The target is peptidase inhibitor family I36, from Streptomyces; this sequence may be one domain of it.

Target sequence: MIFRRTVYAAVGGLIAAGTLTATAPTASAATGCEATTKSWTCSVSWGSSKGDFTGSGSSTHAKGWVKDDDDDGDCVQIVITWYGSGGKKDTDYSPQACPQGNKDTFDKMPGDSPYWSPSAVKIAIQKV

Starting binder, 80 residues: QTALERFKQSEPFRRGSDAFKDDPRAELMERFMEALARAAVLGDESALSNFPDGMSILSRLTEEQDRAFDAFFDALKAQQ

Every structure here, and every verdict on binding drawn from one, is computed; nothing has been measured.

## Trial 1: Glu45Ala

What happens when a charged side chain in the binder's helix 4 is cut back to a methyl group? The swap is predicted to destabilize the complex, so the starting design remains the running best. Can contacts tell us why? Not here. Neither version is docked with any confidence, so there is no trustworthy interface in which to compare Glu45 with Ala45. The loss stands without an explanation.

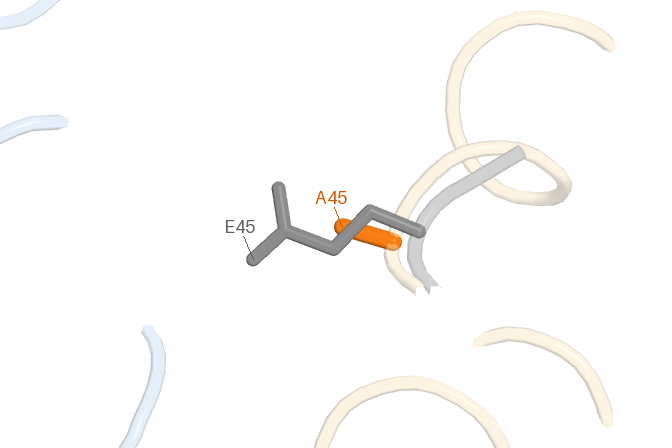
The Glu45Ala swap on the binder, with the old side chain in gray and the new one in orange; target residues would be blue, but none lies close enough to be drawn. These views use one predicted model apiece and draw its polar contacts as dashes; the text follows the consensus of the predictions, so the two can differ.

## Trial 2: Arg60Asn/Phe73Tyr

Now two swaps at once: in a binder loop, Arg60 gives up its positive charge for a neutral amide, and in helix 5, Phe73 gains a hydroxyl. Does the pair help? It is expected to reduce affinity, and the starting design is kept again. The binder's placement is still uncertain before and after, so no contact can be credited or blamed. Nor can we say which swap matters, since they arrive together.

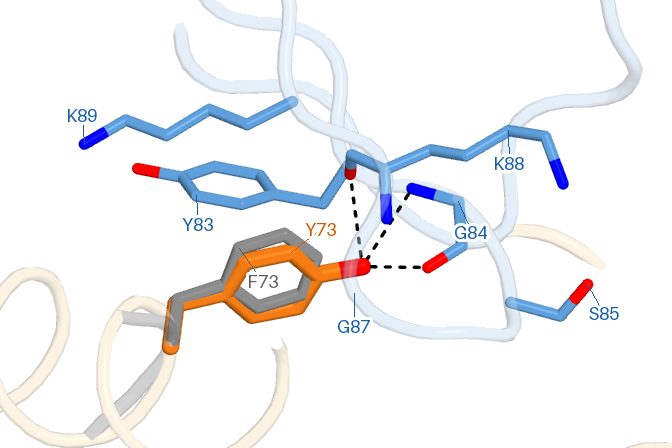
The Arg60Asn/Phe73Tyr trial, seen at binder residue 73, with target residues Tyr83, Gly84, Ser85, Gly87, Lys88 and Lys89.

## Trial 3: Gly54Arg/Asp74Ala

What if a loop glycine becomes a long, positive arginine, while an aspartate in helix 5 becomes a small, neutral alanine? This pair is predicted to stabilize the complex, and it becomes the running best. Arg54 now grazes the target's Pro118 and Ser119, while Ala74 makes no steady contact with the target. Both swaps make the binder more positive, but such light contact doesn't establish why the design improves, and the two effects can't be separated.

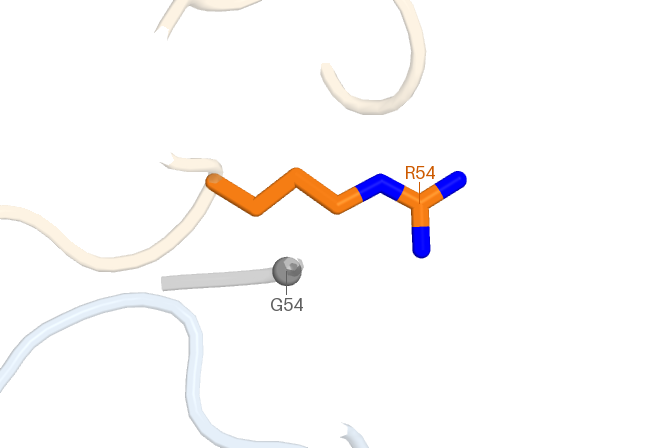
The Gly54Arg swap from the Gly54Arg/Asp74Ala trial; no target residue is close enough to be drawn.

## Trial 4: Ser17Arg

Can a residue that doesn't touch the target still matter? Take Ser17, in the binder's helix 2, and make it arginine. The answer is a predicted gain, and Arg17 is carried forward in the running best. Yet neither the serine nor the arginine holds a steady contact with the target. The binder's pose shifts, but the contacts at this position don't explain the improvement.

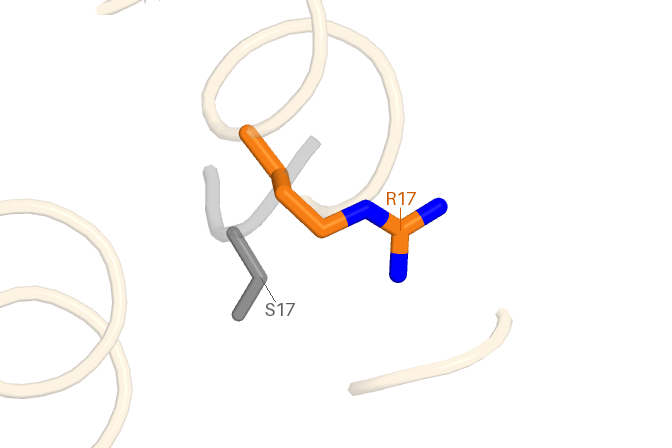
The Ser17Arg swap on the binder; no target residue is close enough to be drawn.

## Trial 5: Ser59Ala

How much can one loop hydroxyl be worth? Replacing Ser59 with alanine is expected to reduce affinity, so serine stays in the running best. Ser59 only brushes the target's Cys33. Ala59 brushes Cys33 too, and Gly12 besides, in a shifted pose. Contact has not disappeared, then, and what is listed doesn't account for the loss.

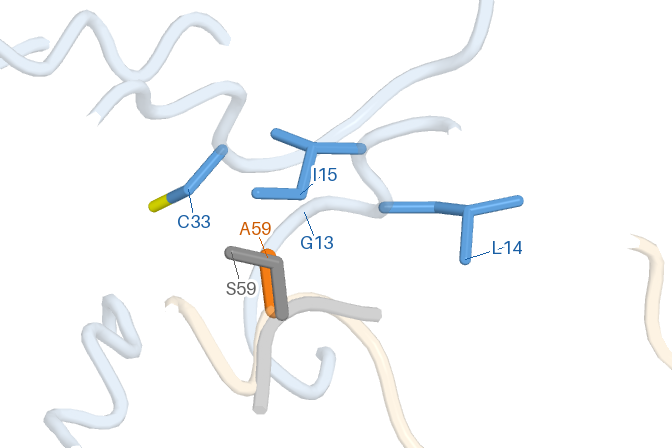
The Ser59Ala swap on the binder, with target residues Gly13, Leu14, Ile15 and Cys33.

## Trial 6: Leu58Val/Asp70Ser

Suppose a loop leucine is trimmed to valine and, in helix 5, an aspartate is traded for a shorter, uncharged serine. Are these gentle changes? The prediction says otherwise: together they bring a large predicted loss, and the running best is unchanged. Leu58 had packed against the target's Tyr83 and Ala120. Val58 instead lies against Lys122 and pairs backbone to backbone with Val121. Asp70 had a hydrogen bond to Tyr83; Ser70 merely grazes Lys89. Elsewhere, Glu45 loses its hydrogen bond to Ser85, and Phe73 its packing on Lys88. Less greasy surface and a missing charge may both contribute, but this pair cannot divide the blame.

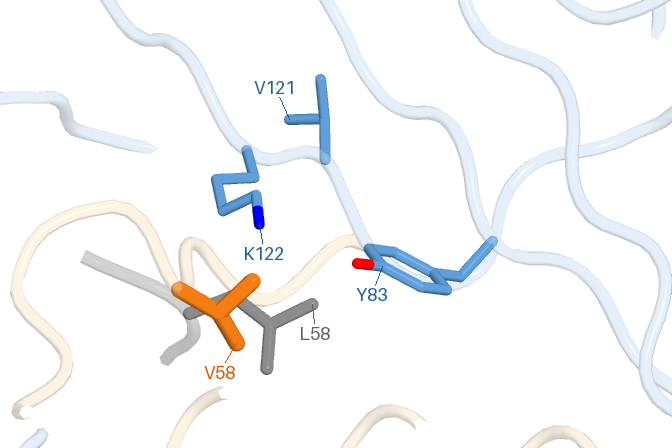
The Leu58Val/Asp70Ser trial, seen at binder residue 58, with target residues Tyr83, Val121 and Lys122.

## Trial 7: Phe69Glu

What if an aromatic ring in helix 5 becomes a negatively charged side chain? Phe69Glu is predicted to destabilize the complex severely, and Phe69 remains in the running best. The phenylalanine packs against the target's Tyr83. With glutamate, the model no longer finds a placement it can trust. The likely reason is polarity: a charged group is a poor replacement for a ring resting on another ring.

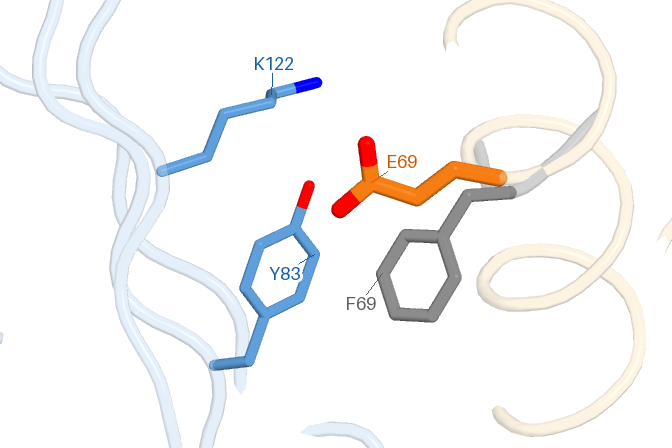
The Phe69Glu swap on the binder, with target residues Tyr83 and Lys122.

## Trial 8: Arg60Trp

Would a large aromatic side chain do more than a charged one at loop position 60? Arg60Trp carries a large predicted loss, and arginine stays in the running best. Arg60 only skims the target's Ala29, Cys33 and Glu34, whereas Trp60 packs firmly on Glu34. The shifted pose even adds contacts from Ser56 to Ala35 and Thr36, and a backbone hydrogen bond from Ser59 to Thr31. So more contact does not mean a better design. One plausible inference is that tryptophan gives up the positive charge that suits the acidic Glu34.

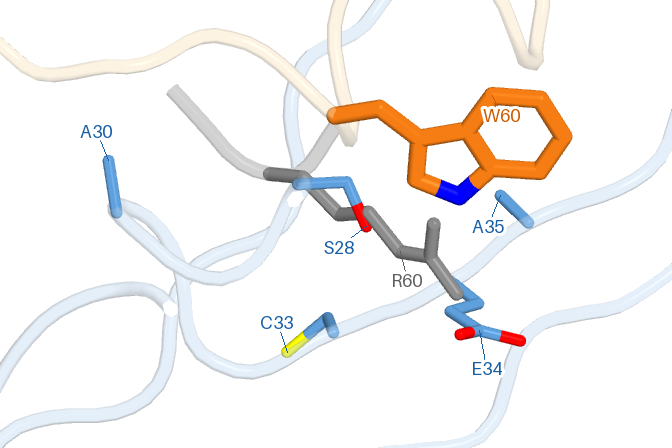
The Arg60Trp swap on the binder, with target residues Ser28, Ala30, Cys33, Glu34 and Ala35.

## Trial 9: Ser56Ile

Ser56 sits in the same loop, small and polar. What does a branched, greasy isoleucine do there? It brings a large predicted gain, and Ile56 enters the running best. Ser56 had no steady contact with the target. Ile56 packs on Ala120 and forms backbone-to-backbone hydrogen bonds with Ser119 and Val121. In the shifted pose, the side chain of Arg54 also reaches backbone atoms of the target's Thr37 and Gly55. Isoleucine probably helps because its nonpolar side chain suits Ala120.

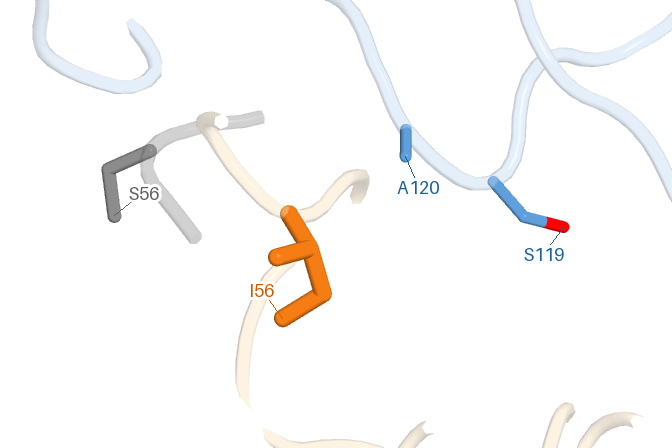
The Ser56Ile swap on the binder, with target residues Ser119 and Ala120.

## Trial 10: Leu36Gln

Can removing a greasy side chain help? In helix 3, Leu36 becomes glutamine, similar in length but polar. The swap is expected to enhance affinity, and Gln36 joins the running best. Leu36 had no steady target contact, while Gln36 hydrogen-bonds to the target's Ser119, a polar partner it can satisfy as leucine cannot. The shift has costs and benefits elsewhere. Leu58 now packs on Val121 and Phe69 on Ala120, but Phe32 leaves Ala120, Glu45 loses its bond to Ser85, and Arg54 loses its bond to Thr37's backbone.

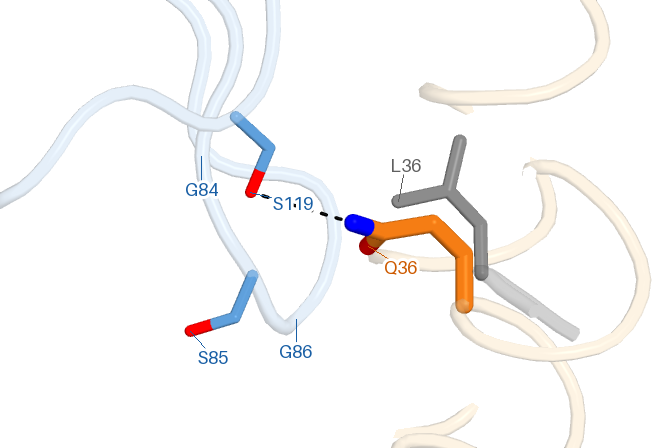
The Leu36Gln swap on the binder, with target residues Gly84, Ser85, Gly86 and Ser119.

## Trial 11: Leu58Ser

Back to loop position 58, this time alone: is the backbone pairing enough if the side chain is small and polar? Leu58Ser brings a large predicted loss, so leucine stays in the running best. Leu58 packs on the target's Tyr83, Ala120, Val121 and Lys122, and pairs with Val121 through the backbone. Ser58 keeps that pairing and adds a side-chain hydrogen bond to Val121's backbone, but the packing is gone. The nonpolar bulk of leucine seems to be what is missed.

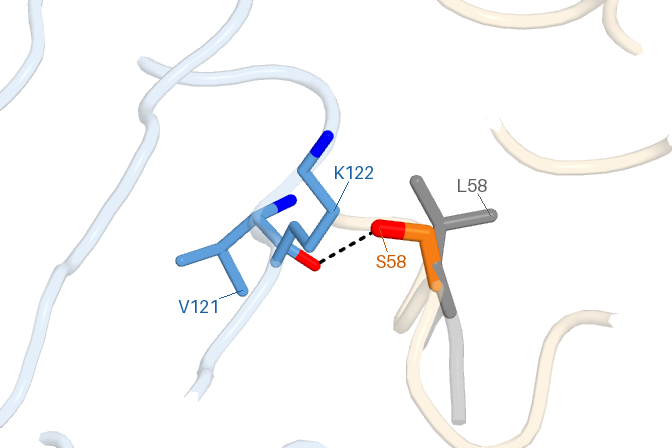
The Leu58Ser swap on the binder, with target residues Val121 and Lys122.

## Trial 12: Leu58Phe

If bulk matters at 58, would more of it be better? Leu58Phe is also predicted to destabilize the complex by a wide margin, and Leu58 is retained. Phe58 keeps the backbone pairing with Val121 but packs only on Ala120. As the pose shifts, Ile56 and Phe69 both lose their packing on Ala120. New contacts, Ile57 on Phe53 and an Asp70 salt bridge with Lys122, do not rescue the prediction. Perhaps the larger ring simply fits this spot less well than leucine.

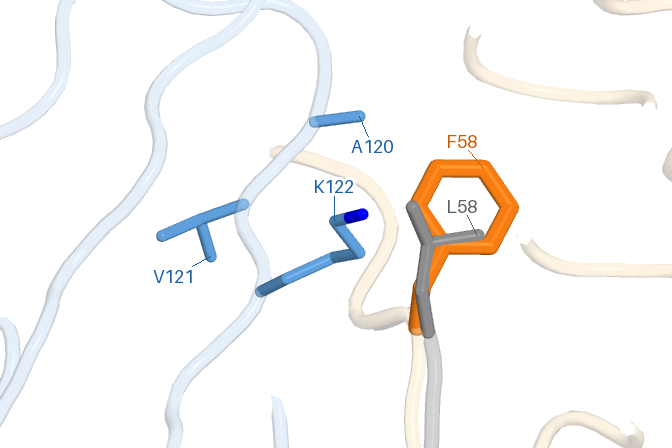
The Leu58Phe swap on the binder, with target residues Ala120, Val121 and Lys122.

## Trial 13: Leu48Phe

Does helix 4 have room for a ring where leucine now sits? Leu48Phe is expected to reduce affinity, and the running best keeps its leucine. Leu48 packs on the target's Ser85; Phe48 packs there and on Ser119 as well. Phe32 regains Ala120, and Gln36's side chain reaches the backbones of Gly84 and Gly86. Against that, Phe69 leaves Ala120 and Gln80 leaves Gly86. With contacts moving both ways, the reason for the loss stays open.

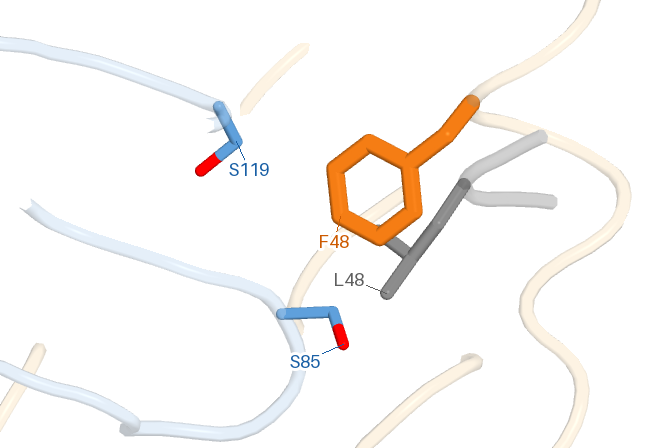
The Leu48Phe swap on the binder, with target residues Ser85 and Ser119.

## Trial 14: Ser59Phe/Asp70Glu

What if loop residue 59 becomes a large ring while the acid at 70, in helix 5, grows slightly longer? The pair is predicted to destabilize the complex, so both original residues stay in the running best. Phe59 turns a light touch on Cys33 into packing on the target's Gly13, Leu14, Ile15 and Ala35. Glu70 keeps Asp70's hydrogen bond to Tyr83 and salt bridge with Lys89, and adds packing on Tyr83 and a salt bridge with Lys122. Phe32 and Gln36 gain contacts too; Phe69 loses Ala120. The contacts don't explain the verdict, and neither swap can be singled out.

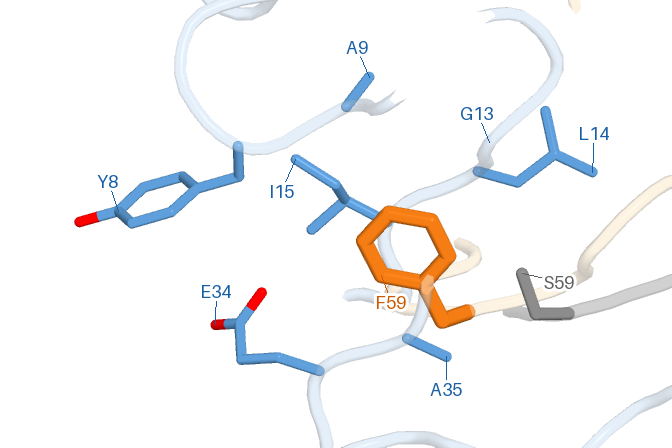
The Ser59Phe/Asp70Glu trial, seen at binder residue 59, with target residues Tyr8, Ala9, Gly13, Leu14, Ile15, Glu34 and Ala35.

## Trial 15: Arg60Lys

At loop position 60, does it matter which positive side chain is present? Arg60Lys leaves predicted affinity essentially unchanged, and arginine remains in the running best. Arg60 forms a salt bridge with the target's Glu34; Lys60 forms it too, and also packs on that residue. Keeping the charge probably keeps the main interaction.

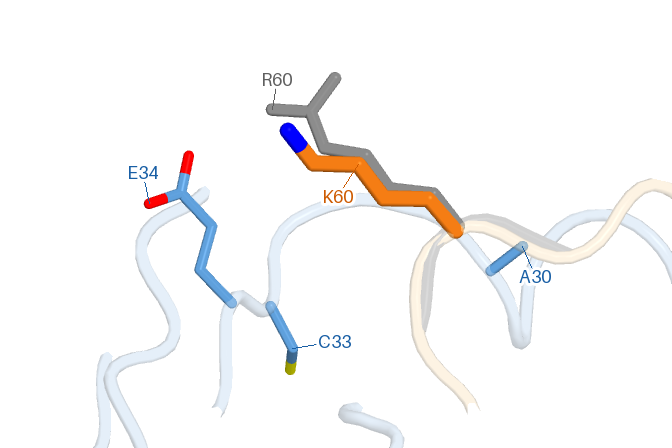
The Arg60Lys swap on the binder, with target residues Ala30, Cys33 and Glu34.

## Trial 16: Phe73Tyr

And the hydroxyl on helix 5's residue 73, now tested by itself? Phe73Tyr is predicted to be neutral, so the running best keeps phenylalanine. Phe73 packs on the target's Tyr83, Gly84 and Gly87. Tyr73 holds all three, adds Lys88, and hydrogen-bonds to Gly84's backbone, while Phe69 loses its packing on Ala120. The shared aromatic ring may explain why so little changes.

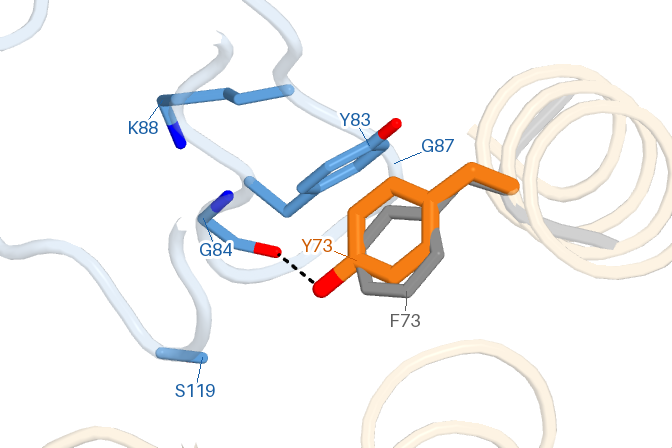
The Phe73Tyr swap on the binder, with target residues Tyr83, Gly84, Gly87, Lys88 and Ser119.

## What this target wants from a binder

The overall best is the design carrying Ser17Arg, Leu36Gln, Gly54Arg, Ser56Ile and Asp74Ala, with a large predicted gain over the start.

Final binder: QTALERFKQSEPFRRGRDAFKDDPRAELMERFMEAQARAAVLGDESALSNFPDRMIILSRLTEEQDRAFDAFFAALKAQQ

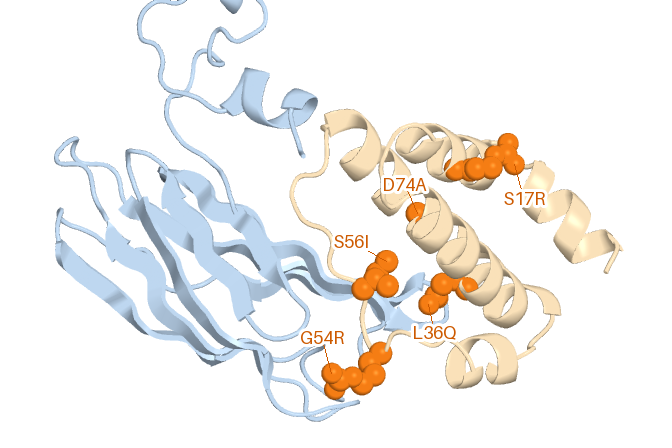
The whole final complex, with the target in pale blue, the binder in pale orange, and the side chains that differ from the start as orange spheres.

What do the predictions favor? First, a greasy loop from Met55 to Leu58 laid along the target's Ser119 to Val121. Isoleucine suits position 56 better than serine. Leucine is favored at 58: serine and phenylalanine each fare much worse, as does valine, though valine was tried only alongside Asp70Ser. Met55 and Ile57 also pack on the target, but were never varied.

Second, an aromatic face on helix 5. Phe69 meets Tyr83 and Ala120, and a negative charge there is best avoided. At 73, phenylalanine and tyrosine look interchangeable in the final setting.

Third, polar groups placed opposite suitable partners. A positive side chain at 60 suits Glu34, with lysine about as good as arginine and tryptophan much worse. Glutamine at 36 suits Ser119. Asp70 bonds to Tyr83 and Lys89, but its replacements were tested only in pairs, so its own value is unproven.

Finally, the predictions warn against chasing contact for its own sake. Phenylalanine at 48 adds contacts and still loses, as does phenylalanine at 59 when paired with Asp70Glu. And the gain from Arg17, far from any steady contact, remains unexplained.